Biochemist: The target is an RNA polymerase sigma subunit from Alphaproteobacteria, possibly just one domain, and the site is largely helical.

The target sequence is MTEQNIRPRSESKDATLLARIGQGDMAAMKILYEAHADAVARFVRPRVRDAAEADDIVHDTMLSVWRGAAGFQGRSSVRSWILTLARNKTVDHIRKQARVTLVEADETRPDDAPDPEAVIGASQDSARLRACLDKLPERQRAAIHLAFYEEMTCAEVAVVENVPEGTIKSRIHHAKQSLMRCLSRGKLK

The starting minibinder, 90 residues long, is SEEFARIVFEIALVLDLQGDTDSYSGLRNAYRAVKYYLENPDNPYYRRAYRLVARLFRRQGLVPEDATAEELLEKVERLMRERGIDPRRF

Modelled complex:
């Protein structure tokens, strides 16, 4: 009696896609790209001043996925592995840019919304959070992003950052304390 | 829009970091995060915002571990009314 495997979880589906990619399956690569490129972009874009350079890093990350798919050993989730590749390329870019001016983010303008008063108040709190995040040391900011924006566990973040899990717990603890202090100062104004 | 949903998520993150389940703004932001999720549960940012608020309320013992989104909304509304805040204004 033969049963088909019908457990399509994102991690299980990703591992299957990656195996197909390792065999040269371009359709599988398209599907994996569509599933993960936004997460890669969310990690890269806040850290890379020029939008075109950020897009290049995203594409280079996904090219590395294509080239490395056959060698994926399953020691981490596919998502953690892809974000590790993205982190490595972003760190390399940041080092190349270390002696350039640190004028970082463009202003973000809010879109139209159903409740303009709610959007204005919400946008101010969001802008304060983003400004406070920009003040964090890079490694703390990366840990907070991966843990909260990408919903990774400390163990998963430790894989991406290639450090012990205790180091990630310490980074997140210090980042939270810095953010709480920074956000409280915003309220006094 | 996607930017509006991202803002709702970031406000829920601020709420989670501050742990502020007592103030006008904290309760308003909790209410909106859960309400927008109930209205559009497929939006990833609203889902993340809802999950942050739910986790905060569970951590503070304000709702049980298995509380539904509707039960969480009811709890937020009750806390708002206890503080003289009319949930229907939002």
């Amino acid at each position: 009696m033969t049963e088909q495997n019908i457990r399509p979880r994102s991690e299980s589906k990703d591992a299957t896609l990656l195996a197909r990619i390792g065999q040269g399956d371009m359709a599988a690569m398209k599907i994996l790209y569509e599933a993960h490129a936004d997460a890669v972009a969310r990690f890269v874009r806040p850290r890379v001043r020029d939008a075109a350079e950020a897009d290049d890093i995203v594409h280079d990350t996904m090219l590395s996925v294509w080239r490395g798919a056959a060698g994926f050993q399953g020691r981490s989730s596919v998502r953690s592995w892809i974000l590790t590749l993205a982190r490595n390329k972003t760190v390399d870019h940041i080092r190349k840019q270390a002696r350039v001016t640190l004028v970082e983010a463009d202003e973000t303008r809010p879109d139209d919304a159903p409740d303009p008063e709610a959007v204005i108040g919400a946008s101010q709190d969001s802008a304060r959070l983003r400004a406070c995040l920009d003040k964090l040391p890079e490694r703390q900011r990366a840990a907070i992003h991966l843990a909260f924006y990408e919903e990774m566990t400390c163990a998963e973040v430790a894989v991406v950052e290639n450090v012990p899990e205790g180091t990630i717990k310490s980074r997140i603890h210090h980042a939270k304390q810095s953010l709480m202090r920074c956000l409280s100062r915003g309220k006094l104004k | 829009s996607e930017e509006f949903a991202r803002i709702v998520f970031e406000i829920a993150l601020v709420l989670d970091l501050q742990g502020d389940t007592d103030s006008y703004s904290g309760l308003r932001n909790a209410y909106r995060a859960v309400k927008y999720y109930l209205e559009n549960p497929d939006n990833p940012y609203y889902r993340r915002a809802y999950r942050l608020v739910a986790r905060l309320f569970r951590r503070q013992g304000l709702v049980p571990e298995d509380a539904t989104a509707e039960e969480l909304l009811e709890k937020v509304e009750r806390l708002m009314r206890e503080r003289g805040i009319d949930p229907r204004r939002f």

Structural biologist: Every structure and binding outcome here is computed, with nothing measured experimentally. The binder's first helix lies along target residues including S126, L129, R130, F148 and Y149. Each variant is compared with the best design so far, the baseline.

Biochemist: Binder E10 forms a salt bridge with target R130, hydrogen-bonds to S126 and Y149, and touches L129. How would you describe the impact of E to M at position 10?

Structural biologist: Negative, the prediction says. No reliable pose emerges, probably because methionine cannot replace those polar bonds.

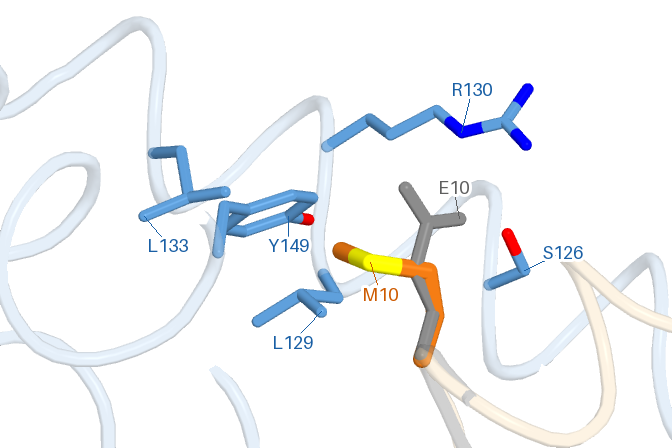
E to M at position 10, overlaid on the baseline pose, with the old side chain gray, the new orange, and target residues including S126, R130 and Y149 blue. These views use one predicted model apiece and draw its polar contacts as dashes; the text counts only contacts that most of the models share.

Biochemist: Binder L17 rests against target K176 and L179. Any benefit from L to A at position 17?

Structural biologist: None, it's a predicted liability. The binder's placement becomes uncertain, and alanine is probably too short to fill leucine's space.

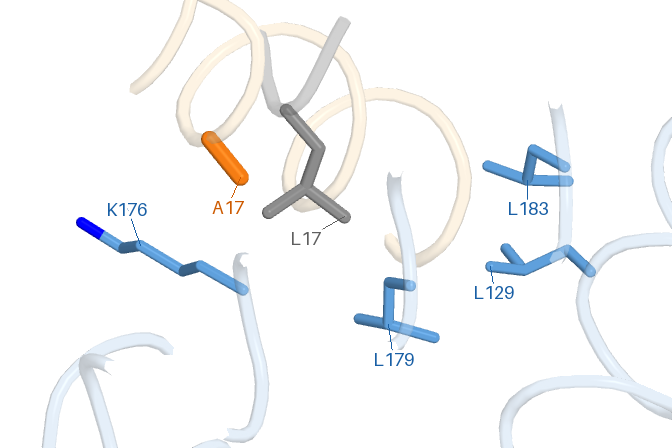
L to A at position 17, with target K176 and L179.

Biochemist: Binder Q18 grazes target L183 and K187, while D22, in a loop, has no lasting contact. Weaker or stronger with Q to M at position 18 and D to R at position 22?

Structural biologist: Stronger, as modelled, and both mutations enter the baseline. M18 settles against target M180 and L183, while R22 finds no regular partner. Hydrophobic packing may explain the gain, but neither mutation is tested alone.

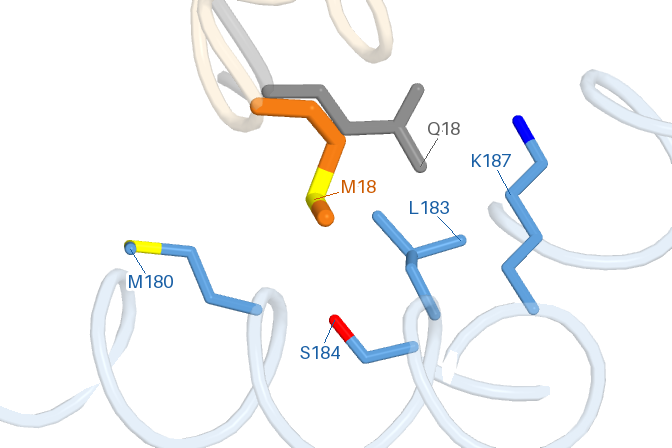
Q to M at position 18, with target M180, L183 and K187.

Biochemist: Binder R6 sits near the similarly charged target R130. Does R to P at position 6 leave binding unchanged?

Structural biologist: No, predicted binding falls sharply, with no dependable pose. Proline likely disrupts the first helix, outweighing any relief from charge repulsion.

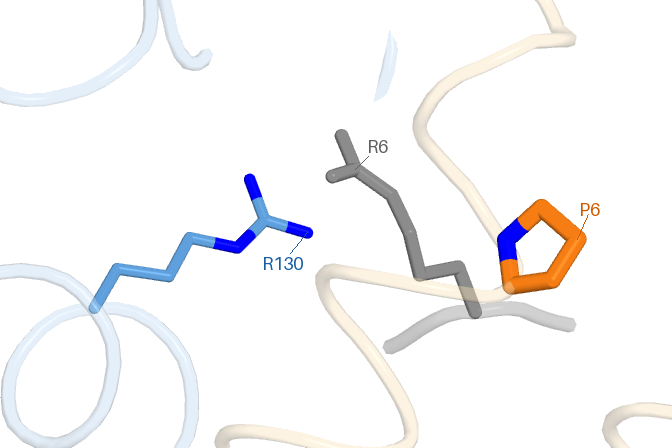
R to P at position 6, overlaid on the baseline pose beside target R130.

Biochemist: R55, in the binder's third helix, only brushes target F148. Does R to F at position 55 improve complementarity?

Structural biologist: No, modelled binding worsens greatly, and no clear arrangement emerges. That faint original contact doesn't explain so large a loss.

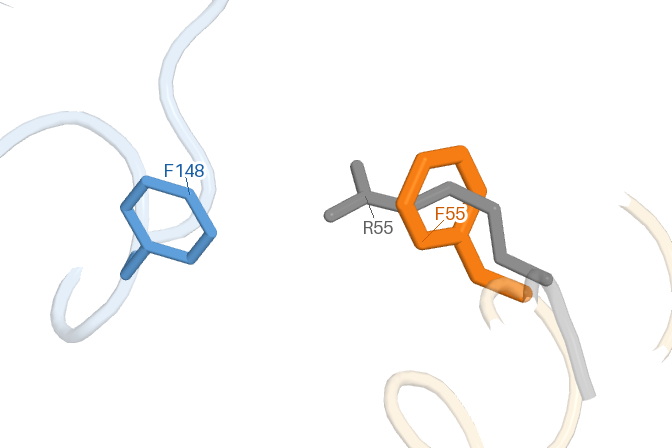
R to F at position 55, overlaid on the baseline pose beside target F148.

Biochemist: What is the impact of R to L at position 55, replacing the same arginine at the edge of target F148?

Structural biologist: Strongly negative in the prediction, again without a trustworthy pose. Aromatic and aliphatic replacements both suffer, so arginine's charge or polarity may matter.

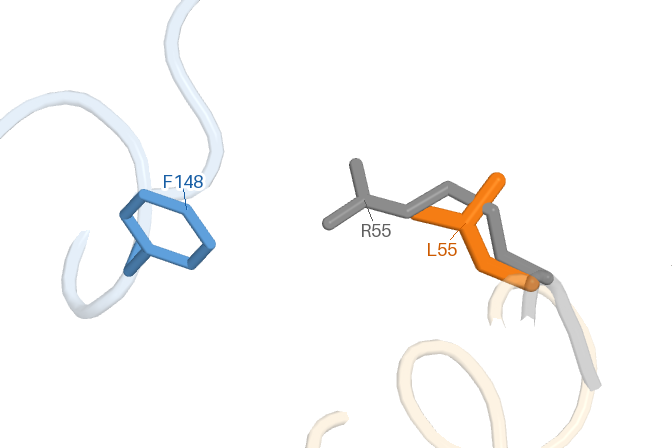
R to L at position 55, overlaid on the baseline pose beside target F148.

Biochemist: N29, in the binder's second helix, skims target S123 and D125. Any benefit from N to Y at position 29?

Structural biologist: None, it's an expected liability. Y29 touches target A122 and hydrogen-bonds to D125 and the K189 backbone, and binder I11 reaches D125. However, binder E10 loses its packing with target S126, and binder M18 with target M180. The ring may nudge more valuable contacts out of place.

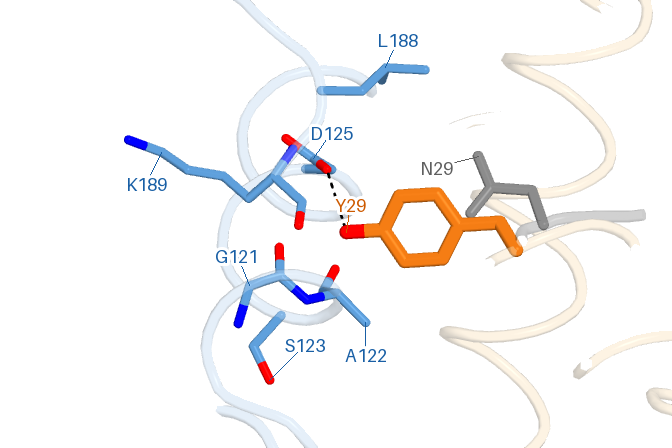
N to Y at position 29, with target A122, D125 and K189.

Biochemist: Binder L13 nestles against target L129 and F148, and binder S25 grazes target D125. Weaker or stronger with L to Y at position 13 and S to D at position 25?

Structural biologist: Much weaker, by prediction, with no settled placement. Tyrosine could crowd the hydrophobic patch, or aspartate could repel D125, but the effects can't be separated.

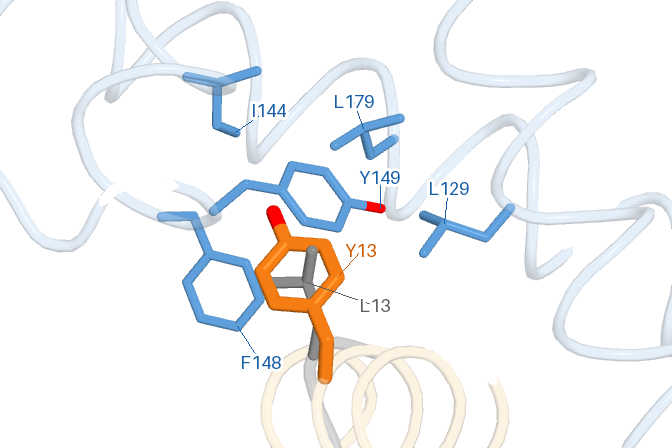
L to Y at position 13, with target L129, F148 and Y149.

Biochemist: Binder F9 lies against target F148 and Y149. Does F to Y at position 9 leave binding unchanged?

Structural biologist: No, computed binding drops steeply, and the pose is unreliable. The added hydroxyl may lack room or be buried without a partner.

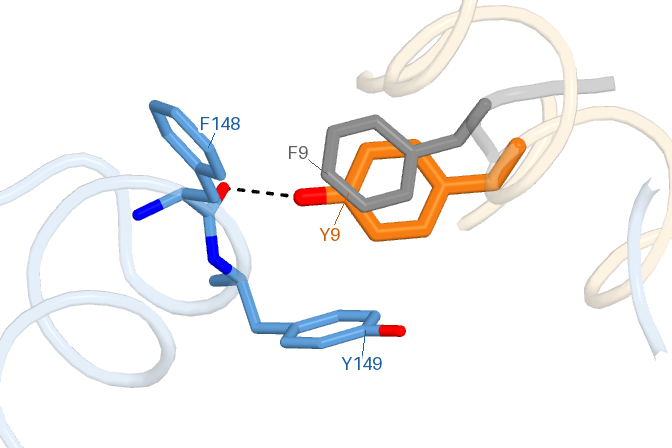
F to Y at position 9, with target F148 and Y149.

Biochemist: Binder E10 bonds with target S126, R130 and Y149, while binder D16 just reaches target F148. Do E to F at position 10 and D to V at position 16 improve complementarity?

Structural biologist: No, predicted binding worsens, without a convincing pose. Losing E10's polar bonds would fit the methionine result, though valine may contribute.

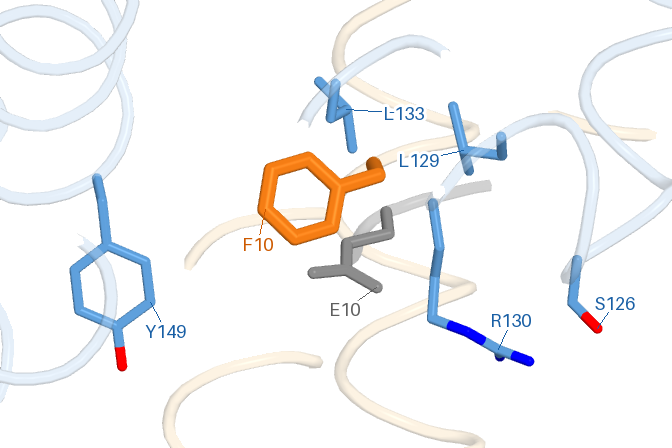
E to F at position 10, with target S126, R130 and Y149.

Biochemist: R51, in the binder's third helix, forms a salt bridge with target E151. How would you describe the impact of R to Y at position 51?

Structural biologist: Positive, as predicted, so it joins the baseline. Y51 holds no persistent target contact. Binder R28 gains a salt bridge to target D125, and binder R48 leaves the like-charged target R42. Those shifts may outweigh losing R48's hydrogen bond to the target's Y149 backbone and binder M18's contact with target M180.

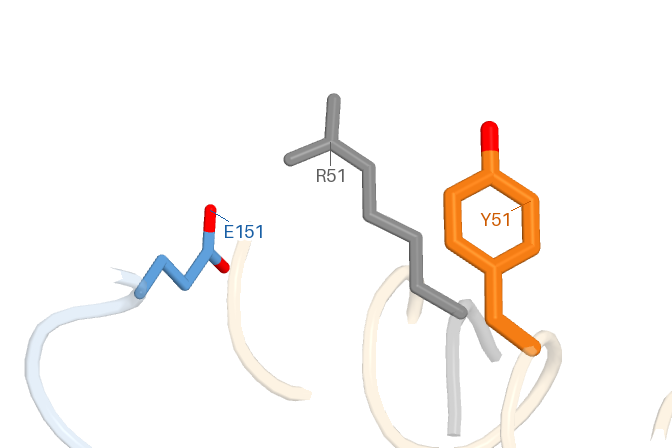
R to Y at position 51, with target E151.

Biochemist: Binder F9 meets target F148 and Y149, beside binder E10's bonds to S126, R130 and Y149. Any benefit from F to L at position 9 with E to D at position 10?

Structural biologist: None, the pair is a predicted liability. The pose shifts, and L9 touches only Y149. D10 keeps the polar bonds with less packing, while binder L13 and M18 pick up target Y149 and M180, respectively. The smaller side chains may fit less snugly.

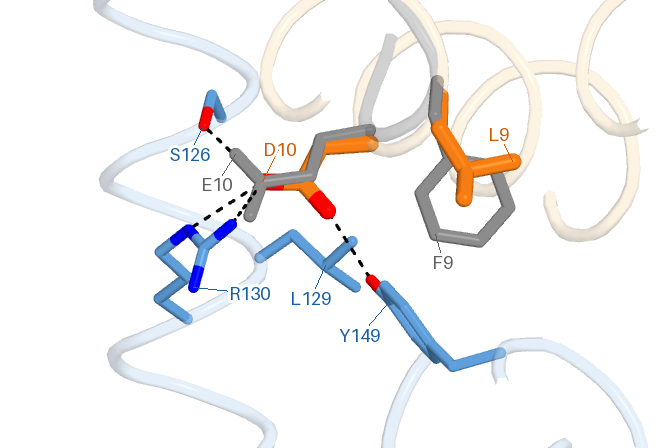
F to L at position 9 and E to D at position 10, with the old binder overlaid on the new pose near target S126, R130 and Y149.

Biochemist: Weaker or stronger with F to S at position 9, replacing the ring that meets target F148 and Y149?

Structural biologist: Far weaker in the prediction, with no well-defined pose. Small, polar serine presumably cannot cover that aromatic surface.

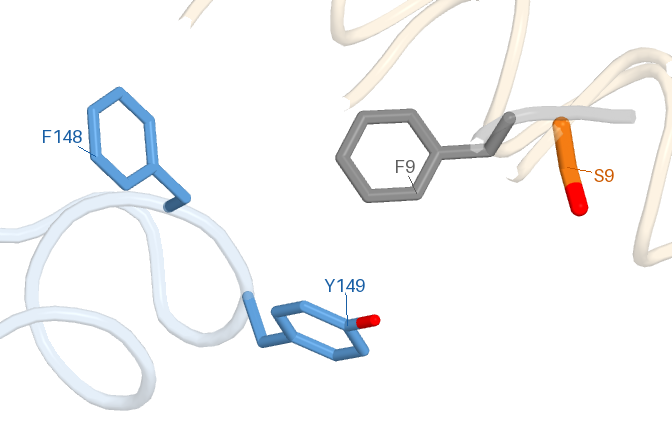
F to S at position 9, with target F148 and Y149.

Biochemist: Binder I7 touches target S126, which binder E10 engages along with R130 and Y149. Do I to E at position 7 and E to D at position 10 leave binding unchanged?

Structural biologist: Yes, predicted binding is about the same, so the baseline stays. E7 still touches S126, and D10 keeps the polar bonds. Binder L13 and R48 gain contacts with target Y149, and binder M18 with target M180. Aspartate seems tolerable here, hinting that L9 is the problem in the earlier pair.

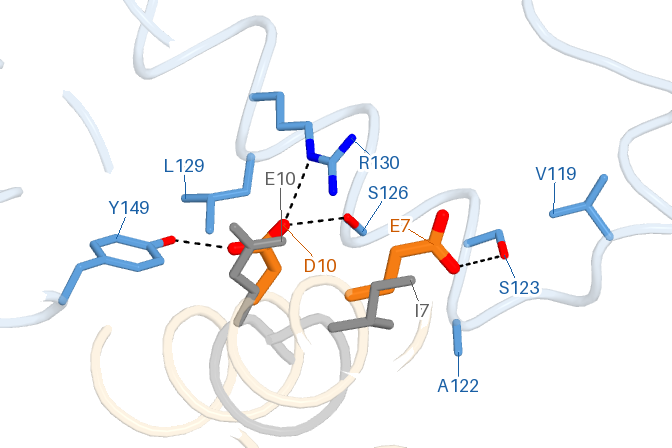
I to E at position 7 and E to D at position 10, with target S126, R130 and Y149.

Biochemist: R32, in the binder's second helix, has no consistent target partner. Does R to L at position 32 improve complementarity?

Structural biologist: Yes, modelled binding improves greatly, and this becomes the baseline. L32 itself only brushes target A122. Binder L17 gains target F148 as binder F9 loses it, binder R28 meets target G121, and binder R48 regains the target's Y149 backbone. Leucine may help its neighbours settle, since its own contact explains little.

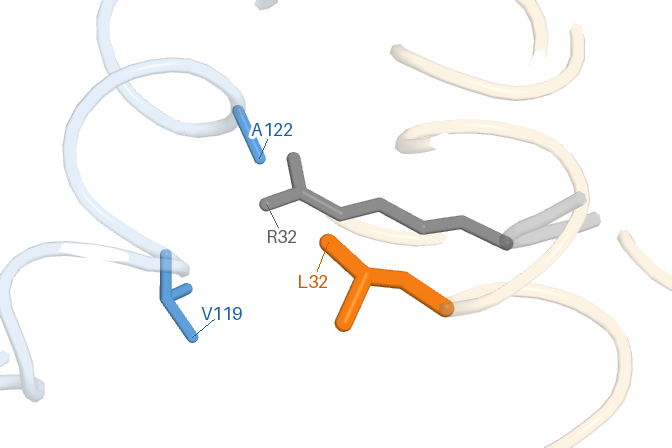
R to L at position 32, with target V119 and A122.

Biochemist: Binder I11 leans on target A122. What is the impact of I to G at position 11?

Structural biologist: Negligible, by prediction, and the baseline keeps isoleucine. G11 makes no lasting contact, suggesting that this packing is dispensable.

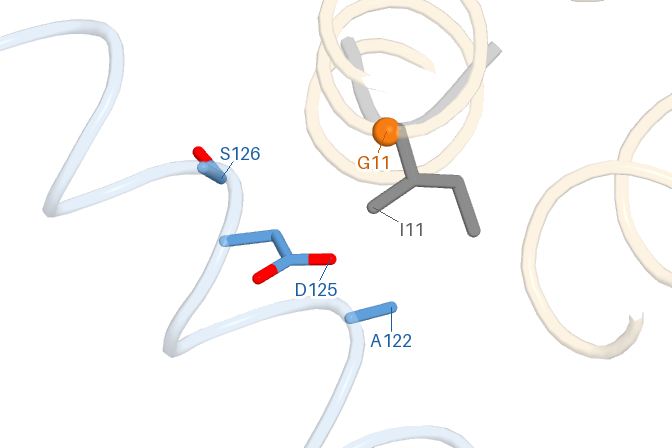
I to G at position 11, with target A122, D125 and S126.

Biochemist: In this baseline, binder M18 sits against target M180 and L183. Any benefit from M to D at position 18?

Structural biologist: None, it's a computed liability. D18 merely grazes target K187, and binder L17 loses target F148. A short, charged side chain probably suits this hydrophobic patch poorly.

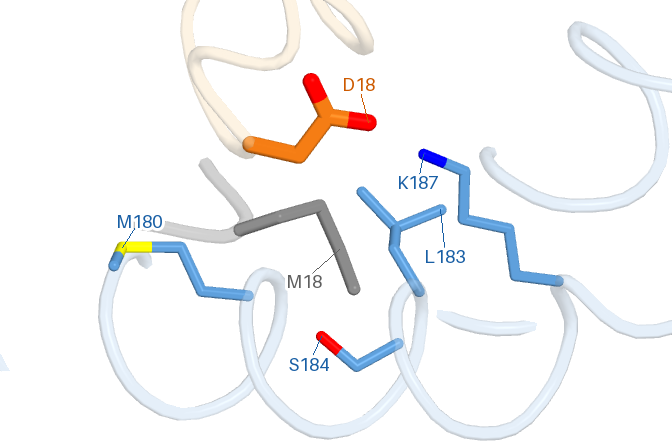
M to D at position 18, with target M180, L183 and K187.

Biochemist: Which design comes out best overall?

Structural biologist: The one with Q to M at position 18, D to R at position 22, R to L at position 32 and R to Y at position 51. Its predicted binding is far better than the start's, and its interface is modelled with confidence.

Its sequence is SEEFARIVFEIALVLDLMGDTRSYSGLRNAYLAVKYYLENPDNPYYRRAYYLVARLFRRQGLVPEDATAEELLEKVERLMRERGIDPRRF

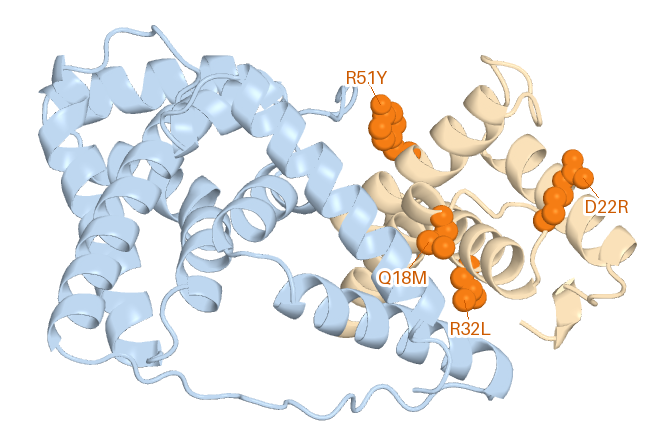
The whole final complex, with the target pale blue, the binder pale orange and side chains differing from the start as orange spheres.

Biochemist: What does this target want from a binder?

Structural biologist: The predictions favor a first helix with a carboxylate at position 10 for target S126, R130 and Y149. Around it, hydrophobic binder residues F9, L13, V14, L17 and M18 cover target L129, F148, Y149, L179, M180 and L183. Binder R28 and R48 add salt bridges to target D125 and E151. The predictions also favor L32, Y51 and R55 in the binder despite little direct contact, while positions 7 and 11 appear more forgiving.

They disfavor proline at position 6, tyrosine or serine at 9, hydrophobic replacements at 10 or 55, alanine at 17, aspartate at 18 and tyrosine at 29, even though that tyrosine makes new contacts.